# A nanobody against the ubiquitin-like domain of Elongin-B

Elongin-B is an adaptor subunit of several cullin-RING ubiquitin ligases, and the target here is the ubiquitin-like domain of the rat protein. The site comprises an exposed β-strand, the adjoining face of the sheet, the end of a helix and a nearby loop. All structures and effects described here come from a structural model and remain plausible but untested predictions.

Target sequence: MDVFLMIRRHKTTIFTDAKESSTVFELKRIVEGILKRPPEEQRLYKDDQLLDDGKTLGECGFTSQTARPQAPATVGLAF

Starting nanobody: EVQLLESGGGEVQPGGSLRLSCAASGFTLSSYAMSWYRQAPGKQREWVSTILSSGATQYAESVKGRFTISRDNAKNTLYLQMSSLRAEDTAVYYCARSLGGNAVLLDGDGMVWGQGTLVTVKP

Co-folded model of the target and the binder:
Amino acid sequence: MDVFLMIRRHKTTIFTDAKESSTVFELKRIVEGILKRPPEEQRLYKDDQLLDDGKTLGECGFTSQTARPQAPATVGLAF
Amino acid sequence: EVQLLESGGGEVQPGGSLRLSCAASGFTLSSYAMSWYRQAPGKQREWVSTILSSGATQYAESVKGRFTISRDNAKNTLYLQMSSLRAEDTAVYYCARSLGGNAVLLDGDGMVWGQGTLVTVKP
């Protein structure tokens, strides 16, 4: 199942989709391809909760029902 | 060679409609996230809308409900249907392809750009 995300840091926003079964680490690889910062320099958040690399996006609460194409979920990003 | 060619711009009255087209060559349009941006005189280029390779769409808040992004994969062409146009929509509109495949950095960095088409909404 696909989830749709806005990954935000300050004024920067990345719009993308990902599999609900993909991991937080795999999402960091997408960010790396865009912003050129390796996963070990990235912190990803749902609301104020730091997300663990090994958890799936679904396990973090990003589901196809809550992260929809017309209402993407927000992922916080810090370096 | 990758090329993006915008067309369909012109002069229109407030409340009017236009459809912009972006003919793509040198790549398969549906394999990339495709976007429209605009730049008003004296302003930074701003994100307008994106369609992901999946077909999912997103819009800047300022255009939501008035603009519709779409594509015709057989014609390798991206569209922006604009309605309820306002003076603040006056800008050069640019078609853009992501370099990262299916992810878009909304500030526009890392994109392949067209040359733009001017939309003027006259009072």
């Amino acid at each position: 199942m696909d989830v749709f995300l806005m990954i935000r840091r300050h004024k920067t926003t990345i719009f993308t989709d990902a599999k609900e079964s993909s991991t937080v680490f795999e999402l960091k690889r997408i960010v790396e391809g865009i912003l050129k910062r390796p996963p070990e320099e990235q912190r990803l958040y749902k609301d104020d909760q730091l997300l663990d690399d090994g958890k799936t996006l679904g396990e973090c609460g990003f589901t196809s029902q809550t992260a929809r194409p017309q209402a993407p979920a927000t992922v916080g990003l810090a370096f | 060679e990758v090329q993006l060619l915008e067309s369909g711009g012109g002069e229109v009255q407030p409340g009017g409609s236009l459809r912009l087209s972006c003919a793509a060559s040198g790549f398969t349009l549906s394999s990339y996230a495709m976007s429209w941006y605009r730049q008003a005189p004296g302003k930074q280029r701003e994100w307008v809308s994106t369609i992901l390779s999946s077909g999912a769409t997103q819009y800047a808040e300022s255009v939501k409900g008035r603009f519709t992004i779409s594509r015709d994969n057989a014609k390798n062409t991206l569209y922006l249907q604009m309605s309820s146009l306002r003076a603040e929509d006056t800008a050069v509109y640019y078609c853009a392809r992501s370099l990262g495949g299916n992810a878009v950095l909304l500030d526009g960095d890392g994109m392949v750009w067209g040359q733009g088409t001017l939309v003027t909404v006259k009072p």

Numbering runs sequentially along each chain, without an antibody scheme. The nanobody's CDR2 covers target residues F4, M6 and F15 and reaches the target loop from P69 to P72. CDR3 pairs with the target strand from T13 to D17 and meets the helix at I34 and L35. Each mutant is built on and compared with the reference, the best design so far, which is initially the starting nanobody.

## CDR2 on the face of the sheet

The Q58N mutant is predicted to bind more tightly and becomes the reference. Glutamine lies against target M6, F15 and P72. Asparagine, one methylene shorter, keeps F15 and forms a hydrogen bond to the backbone of target P69, which may outweigh the lost packing.

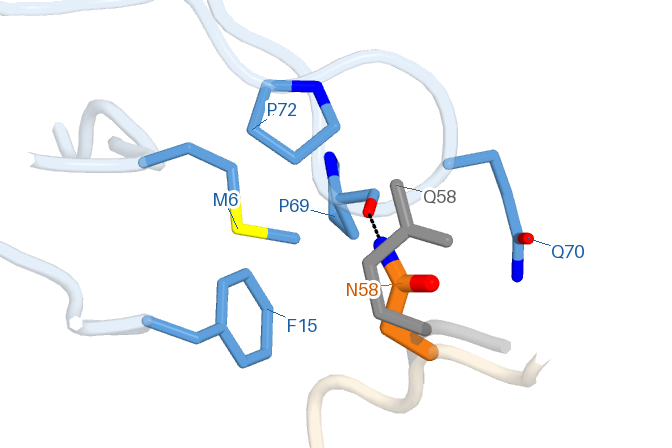
Q58N beside target M6, F15, P69 and P72, with the old side chain gray, the new one orange and target residues blue. Dashes in these pictures mark polar contacts in a single prediction; the discussion ignores those that don't recur across predictions.

With L52N, predicted binding is far weaker. The leucine spans target F4, F15, T16 and D17, whereas the mutant cannot be placed reliably on the target. A polar amide is probably a poor substitute for hydrocarbon beside two aromatic rings.

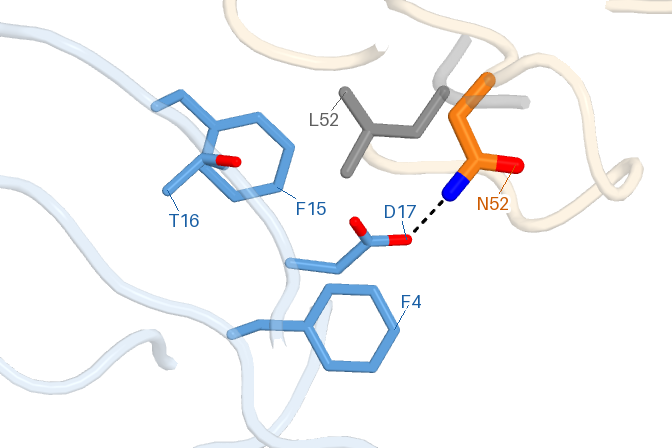
L52N with target F4, F15, T16 and D17.

N58R is expected to bind far more weakly. A long, charged side chain replaces the asparagine that bonds to target P69, and no dependable binding mode emerges. Losing that bond may contribute, but the cause is uncertain.

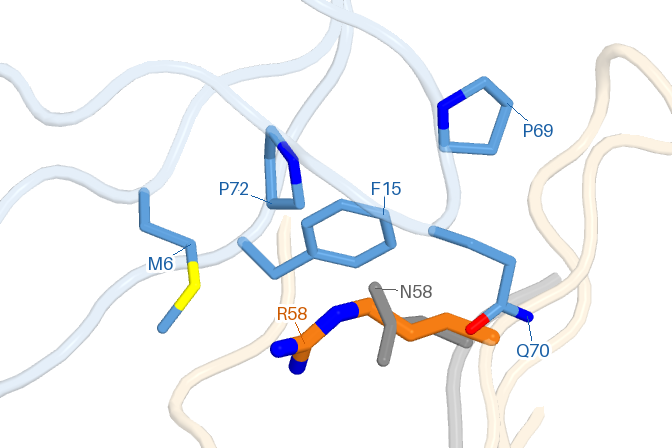
N58R near target M6, F15, P69 and Q70.

Combining N58E with A103V in CDR3 gives far weaker predicted binding. In the reference, N58 meets target F15 and P69, while A103 rests against target I34. The mutant's position is uncertain, and the effects of the added charge and added bulk cannot be separated.

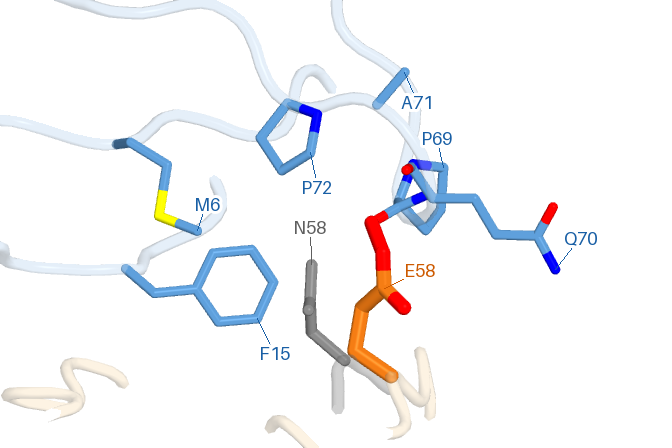
N58E with target M6, F15 and the loop from P69 to P72.

The N58K mutant is also predicted to bind far more weakly. A flexible amine takes the place of the compact amide beside target F15 and P69. The resulting complex is too uncertain to show what lysine does there.

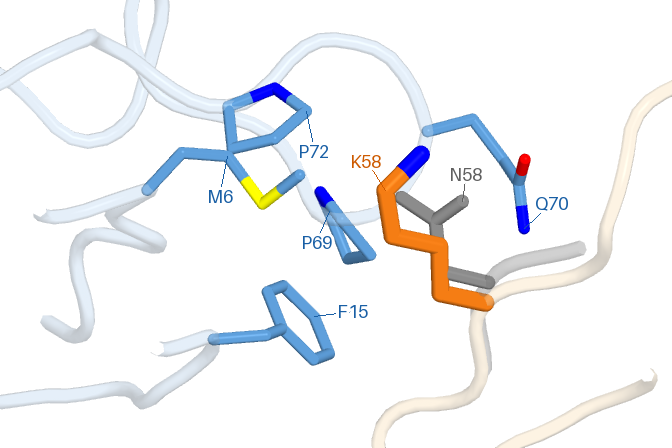
N58K beside target M6, F15, P69 and P72.

L52A greatly weakens the modelled binding, leaving no well-defined complex. Alanine is nonpolar, but it probably cannot span target F4 through to F15 and D17 as leucine does. Together with L52N, this suggests that the position needs both size and hydrophobicity.

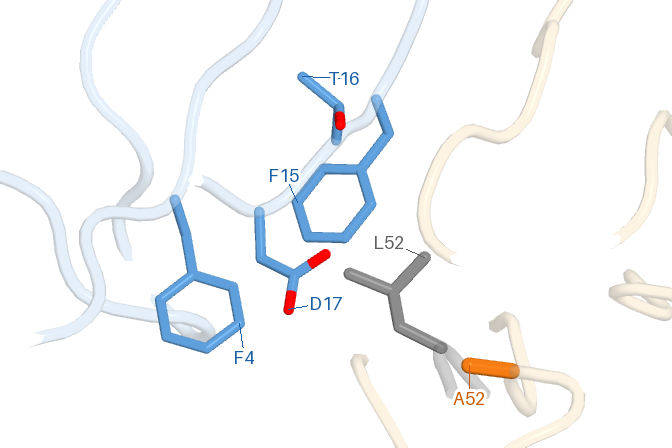
L52A facing target F4, F15, T16 and D17.

For N58F, the prediction is weaker binding. The ring contacts target F4, F15, T16 and P72 but lacks the hydrogen bond to P69. Binder W47, A56 and Y59 gain contacts, while binder T50 loses target F15 and L52 loses both F4 and F15. The ring appears to compete with its own neighbours for the aromatic patch.

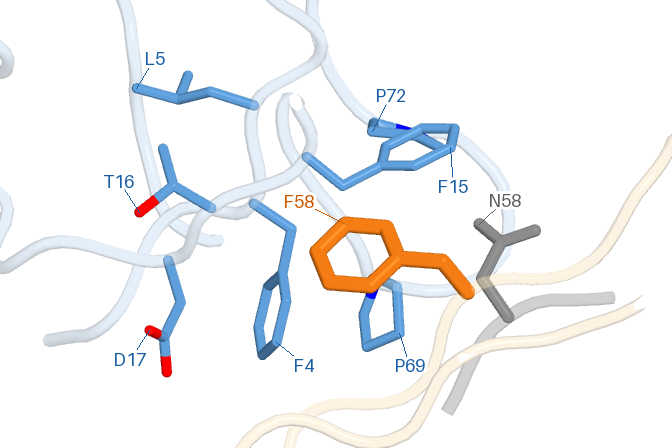
N58F among target F4, F15, T16, P69 and P72.

## The exposed strand and its neighbours

L106P, in CDR3, is predicted to bind far more weakly. Leucine touches target M6 and T13 and shares a backbone hydrogen bond with T13, whereas the mutant has no trustworthy placement. Proline lacks an amide hydrogen and constrains the backbone, so it plausibly disrupts strand pairing as well as packing.

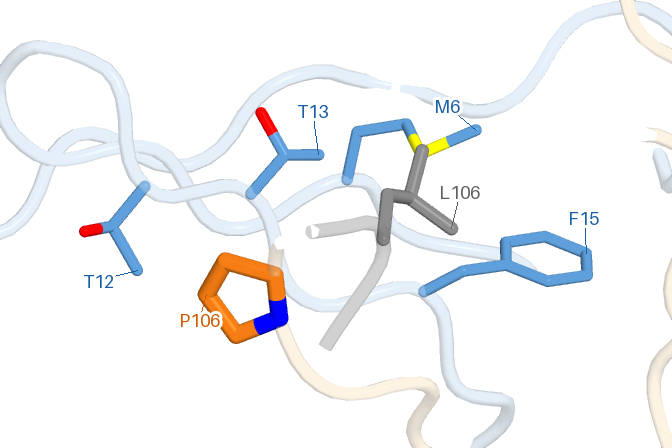
L106P laid onto the earlier design's pose, with target M6, T12, T13 and F15.

The CDR3 mutation N102S weakens predicted binding. Asparagine makes a hydrogen bond to target D17 and a backbone hydrogen bond with T16, while serine only grazes this stretch. Its hydroxyl probably falls short, and a new contact between binder V104 and target F15 does not compensate.

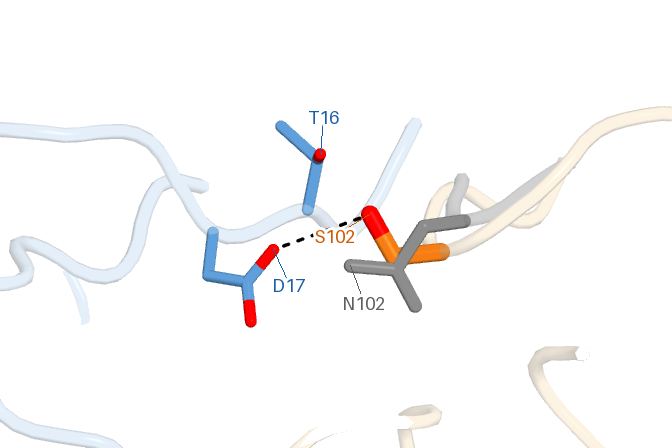
N102S next to target T16 and D17.

L106S is expected to bind far more weakly, and its complex is poorly defined. Unlike proline, serine can still donate a backbone hydrogen bond. The two results therefore suggest that leucine's side-chain contact with target M6 and T13 matters in itself.

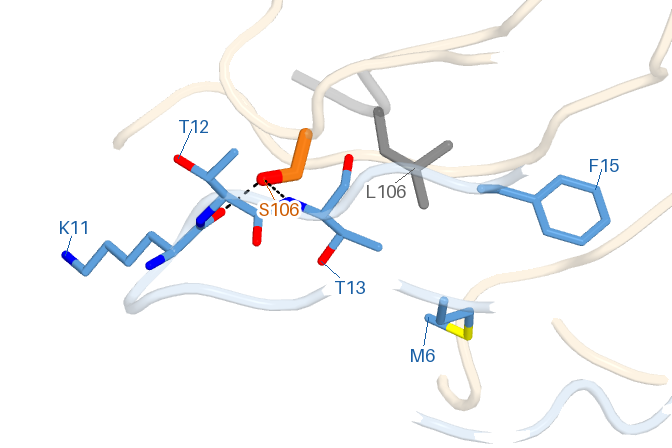
L106S with target M6, T12, T13 and F15.

Back in CDR2, N58L gives weaker predicted binding. Leucine covers target M6, F15 and P72, as the original glutamine does, but gives up the bond to P69. Elsewhere, binder V104 gains target F15 and binder A103 loses target I34. Broader packing again seems a poor exchange for that hydrogen bond.

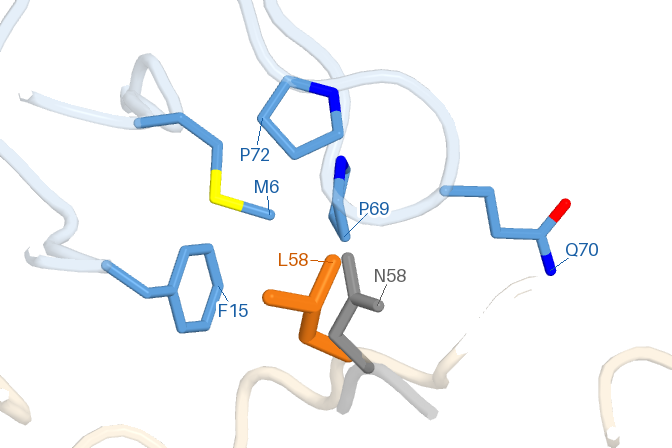
N58L beside target M6, F15, P69 and P72.

The double mutant V104Q and L106V is predicted to bind far more weakly. In the reference, these CDR3 residues pair through their backbones with target F15 and T13, respectively, but the mutant's arrangement is unresolved. Shortening the leucine may cost packing, though either mutation could be responsible.

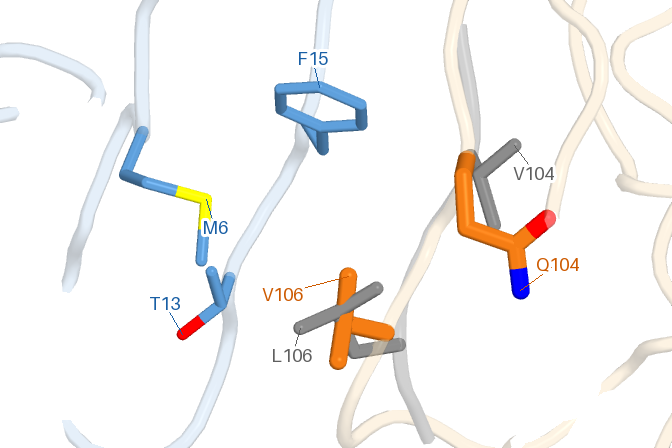
V104Q and L106V alongside target M6, T13 and F15.

## The helix, the loop and the strand between them

N58R together with L105A leaves predicted binding about unchanged. Arginine lies across target M6, F15 and P72 and bonds to the backbone of Q70 instead of P69. In CDR3, alanine gives up most of leucine's contact with target I14, I34 and L35. These contacts do not explain why the pair fares so much better than N58R alone, but a charge at position 58 is evidently not always excluded. The reference stays as it is.

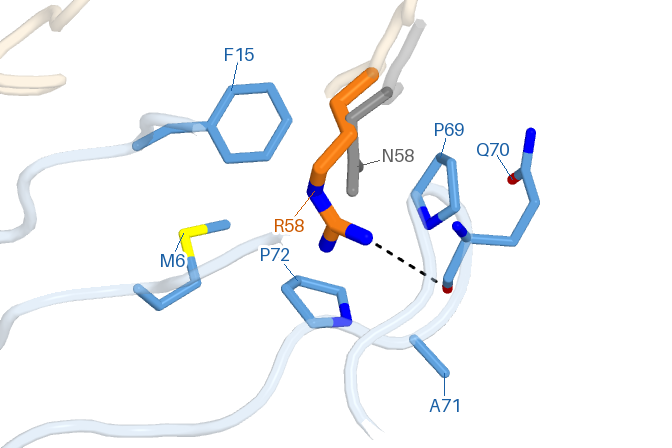
N58R with target M6, F15, Q70 and P72.

With A56G in CDR2 and G100F in CDR3, the nanobody is predicted to bind far more tightly, and both mutations enter the reference. Glycine 56 largely withdraws from target F4 and P69. Phenylalanine 100 settles against target I34, which the former glycine hardly reaches, while binder A103 loses I34 and binder L105 loses L35. Covering the hydrophobic helix end with a ring is a plausible source of the gain, but neither mutation is tested alone.

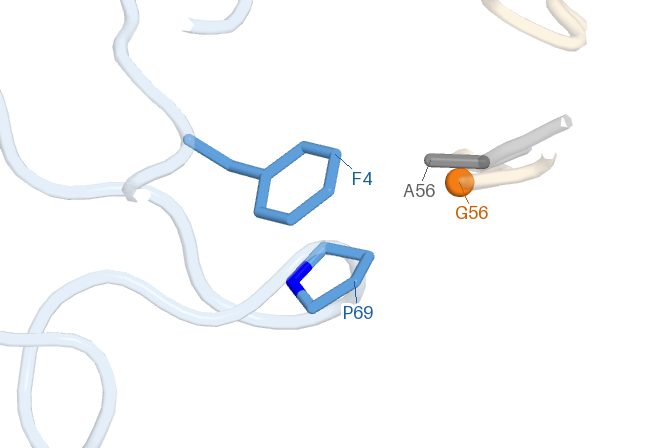
A56G near target F4 and P69.

V104N makes predicted binding far weaker, although the backbone hydrogen bond with target F15 persists. Surrounding contacts shift: despite some gains, binder T57 loses a backbone bond to target Q70, and binder L105 and L106 lose target I14 and M6, respectively. The β-branched valine probably supports an extended strand better than asparagine does.

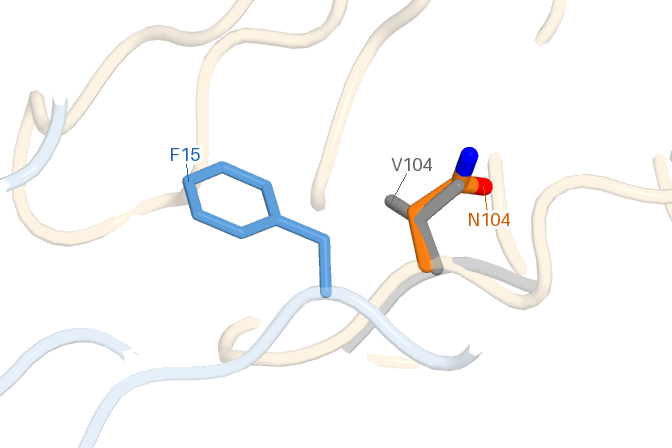
V104N opposite target F15.

The L105S mutant is expected to bind about as tightly as the reference, which is retained. Leucine rests on target I14 and I34, whereas serine merely brushes them, and binder T57 loses its hydrogen bonds to target Q70. Leucine's packing here appears dispensable.

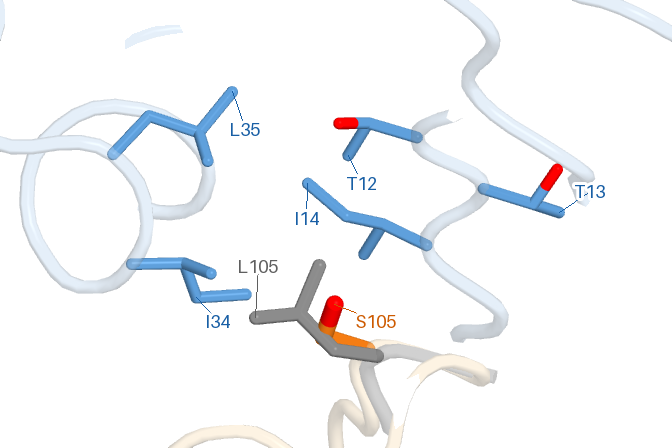
L105S with target T13, I14, I34 and L35.

Pairing G56Y with L105Q yields far weaker predicted binding. Tyrosine restores contact with target F4 and P69, and glutamine trades target I14 for T12 while keeping I34. Binder F100 and N102 gain contacts, but in CDR2, T50 loses target F15, L52 loses T16 and T57 loses a bond to Q70. The tyrosine may crowd CDR2, although its effect is not isolated.

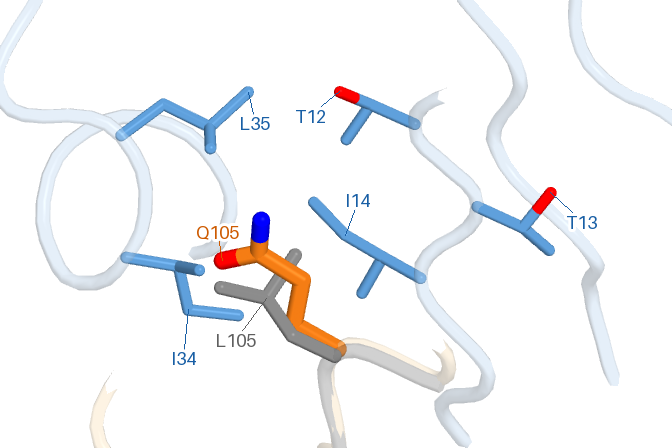
L105Q beside target T12, I14, I34 and L35.

The combination of N58A and F100G is predicted to bind more weakly. Alanine keeps target F15 without bonding to P69, and glycine makes no lasting contact in place of the ring on target I34. Binder T57 and N102 also lose hydrogen bonds to target Q70 and D17, respectively. Both flanks of the site change, so the cost cannot be assigned to one.

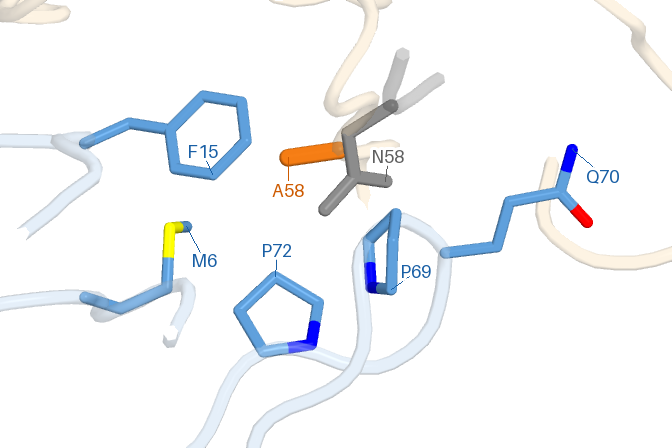
N58A near target M6, F15, P69 and Q70.

L105R tightens predicted binding and is carried into the reference. Arginine lies against target I34 and L35, where leucine meets I14 and I34. Its methylene chain may cover the helix end while the charged tip stays solvated, and no salt bridge is seen. Binder V104 also gains contact with target F15, while binder T57 loses its bonds to target Q70.

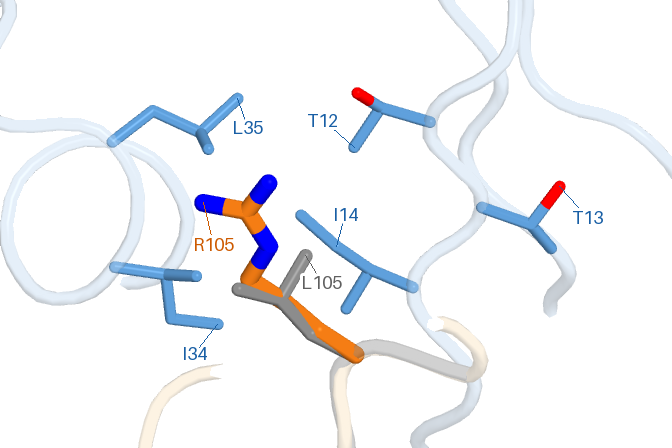
L105R with target T13, I14, I34 and L35.

## The interface as a whole

The best design of the series carries A56G, Q58N, G100F and L105R, and is predicted to bind far more tightly than the starting nanobody, with a confidently modelled interface.

Final sequence: EVQLLESGGGEVQPGGSLRLSCAASGFTLSSYAMSWYRQAPGKQREWVSTILSSGGTNYAESVKGRFTISRDNAKNTLYLQMSSLRAEDTAVYYCARSLFGNAVRLDGDGMVWGQGTLVTVKP

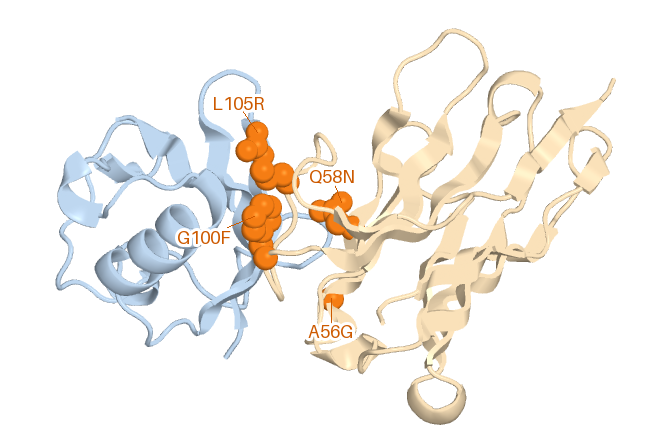
The final complex, with the target pale blue, the binder pale orange and side chains that differ from the start as orange spheres.

The predictions favor a binder that pairs with the target's exposed strand and covers the hydrophobic surfaces on either side. Along the strand, binder V104 and L106 supply backbone hydrogen bonds and nonpolar side chains, while binder N102 and S54 offer polar partners to target D17. On the sheet, binder position 52 favors a hydrophobic side chain of leucine's size, and position 58 a short amide that reaches the backbone of target P69. At the helix, the preferred binder residues are phenylalanine at 100, introduced together with glycine at 56, and arginine at the comparatively tolerant position 105.

The predictions disfavor small or polar replacements for binder L52, proline or serine at 106, asparagine at 104 and serine at 102. Charged or bulky residues at 58 are usually costly, even though the bulky ones can touch more of the target.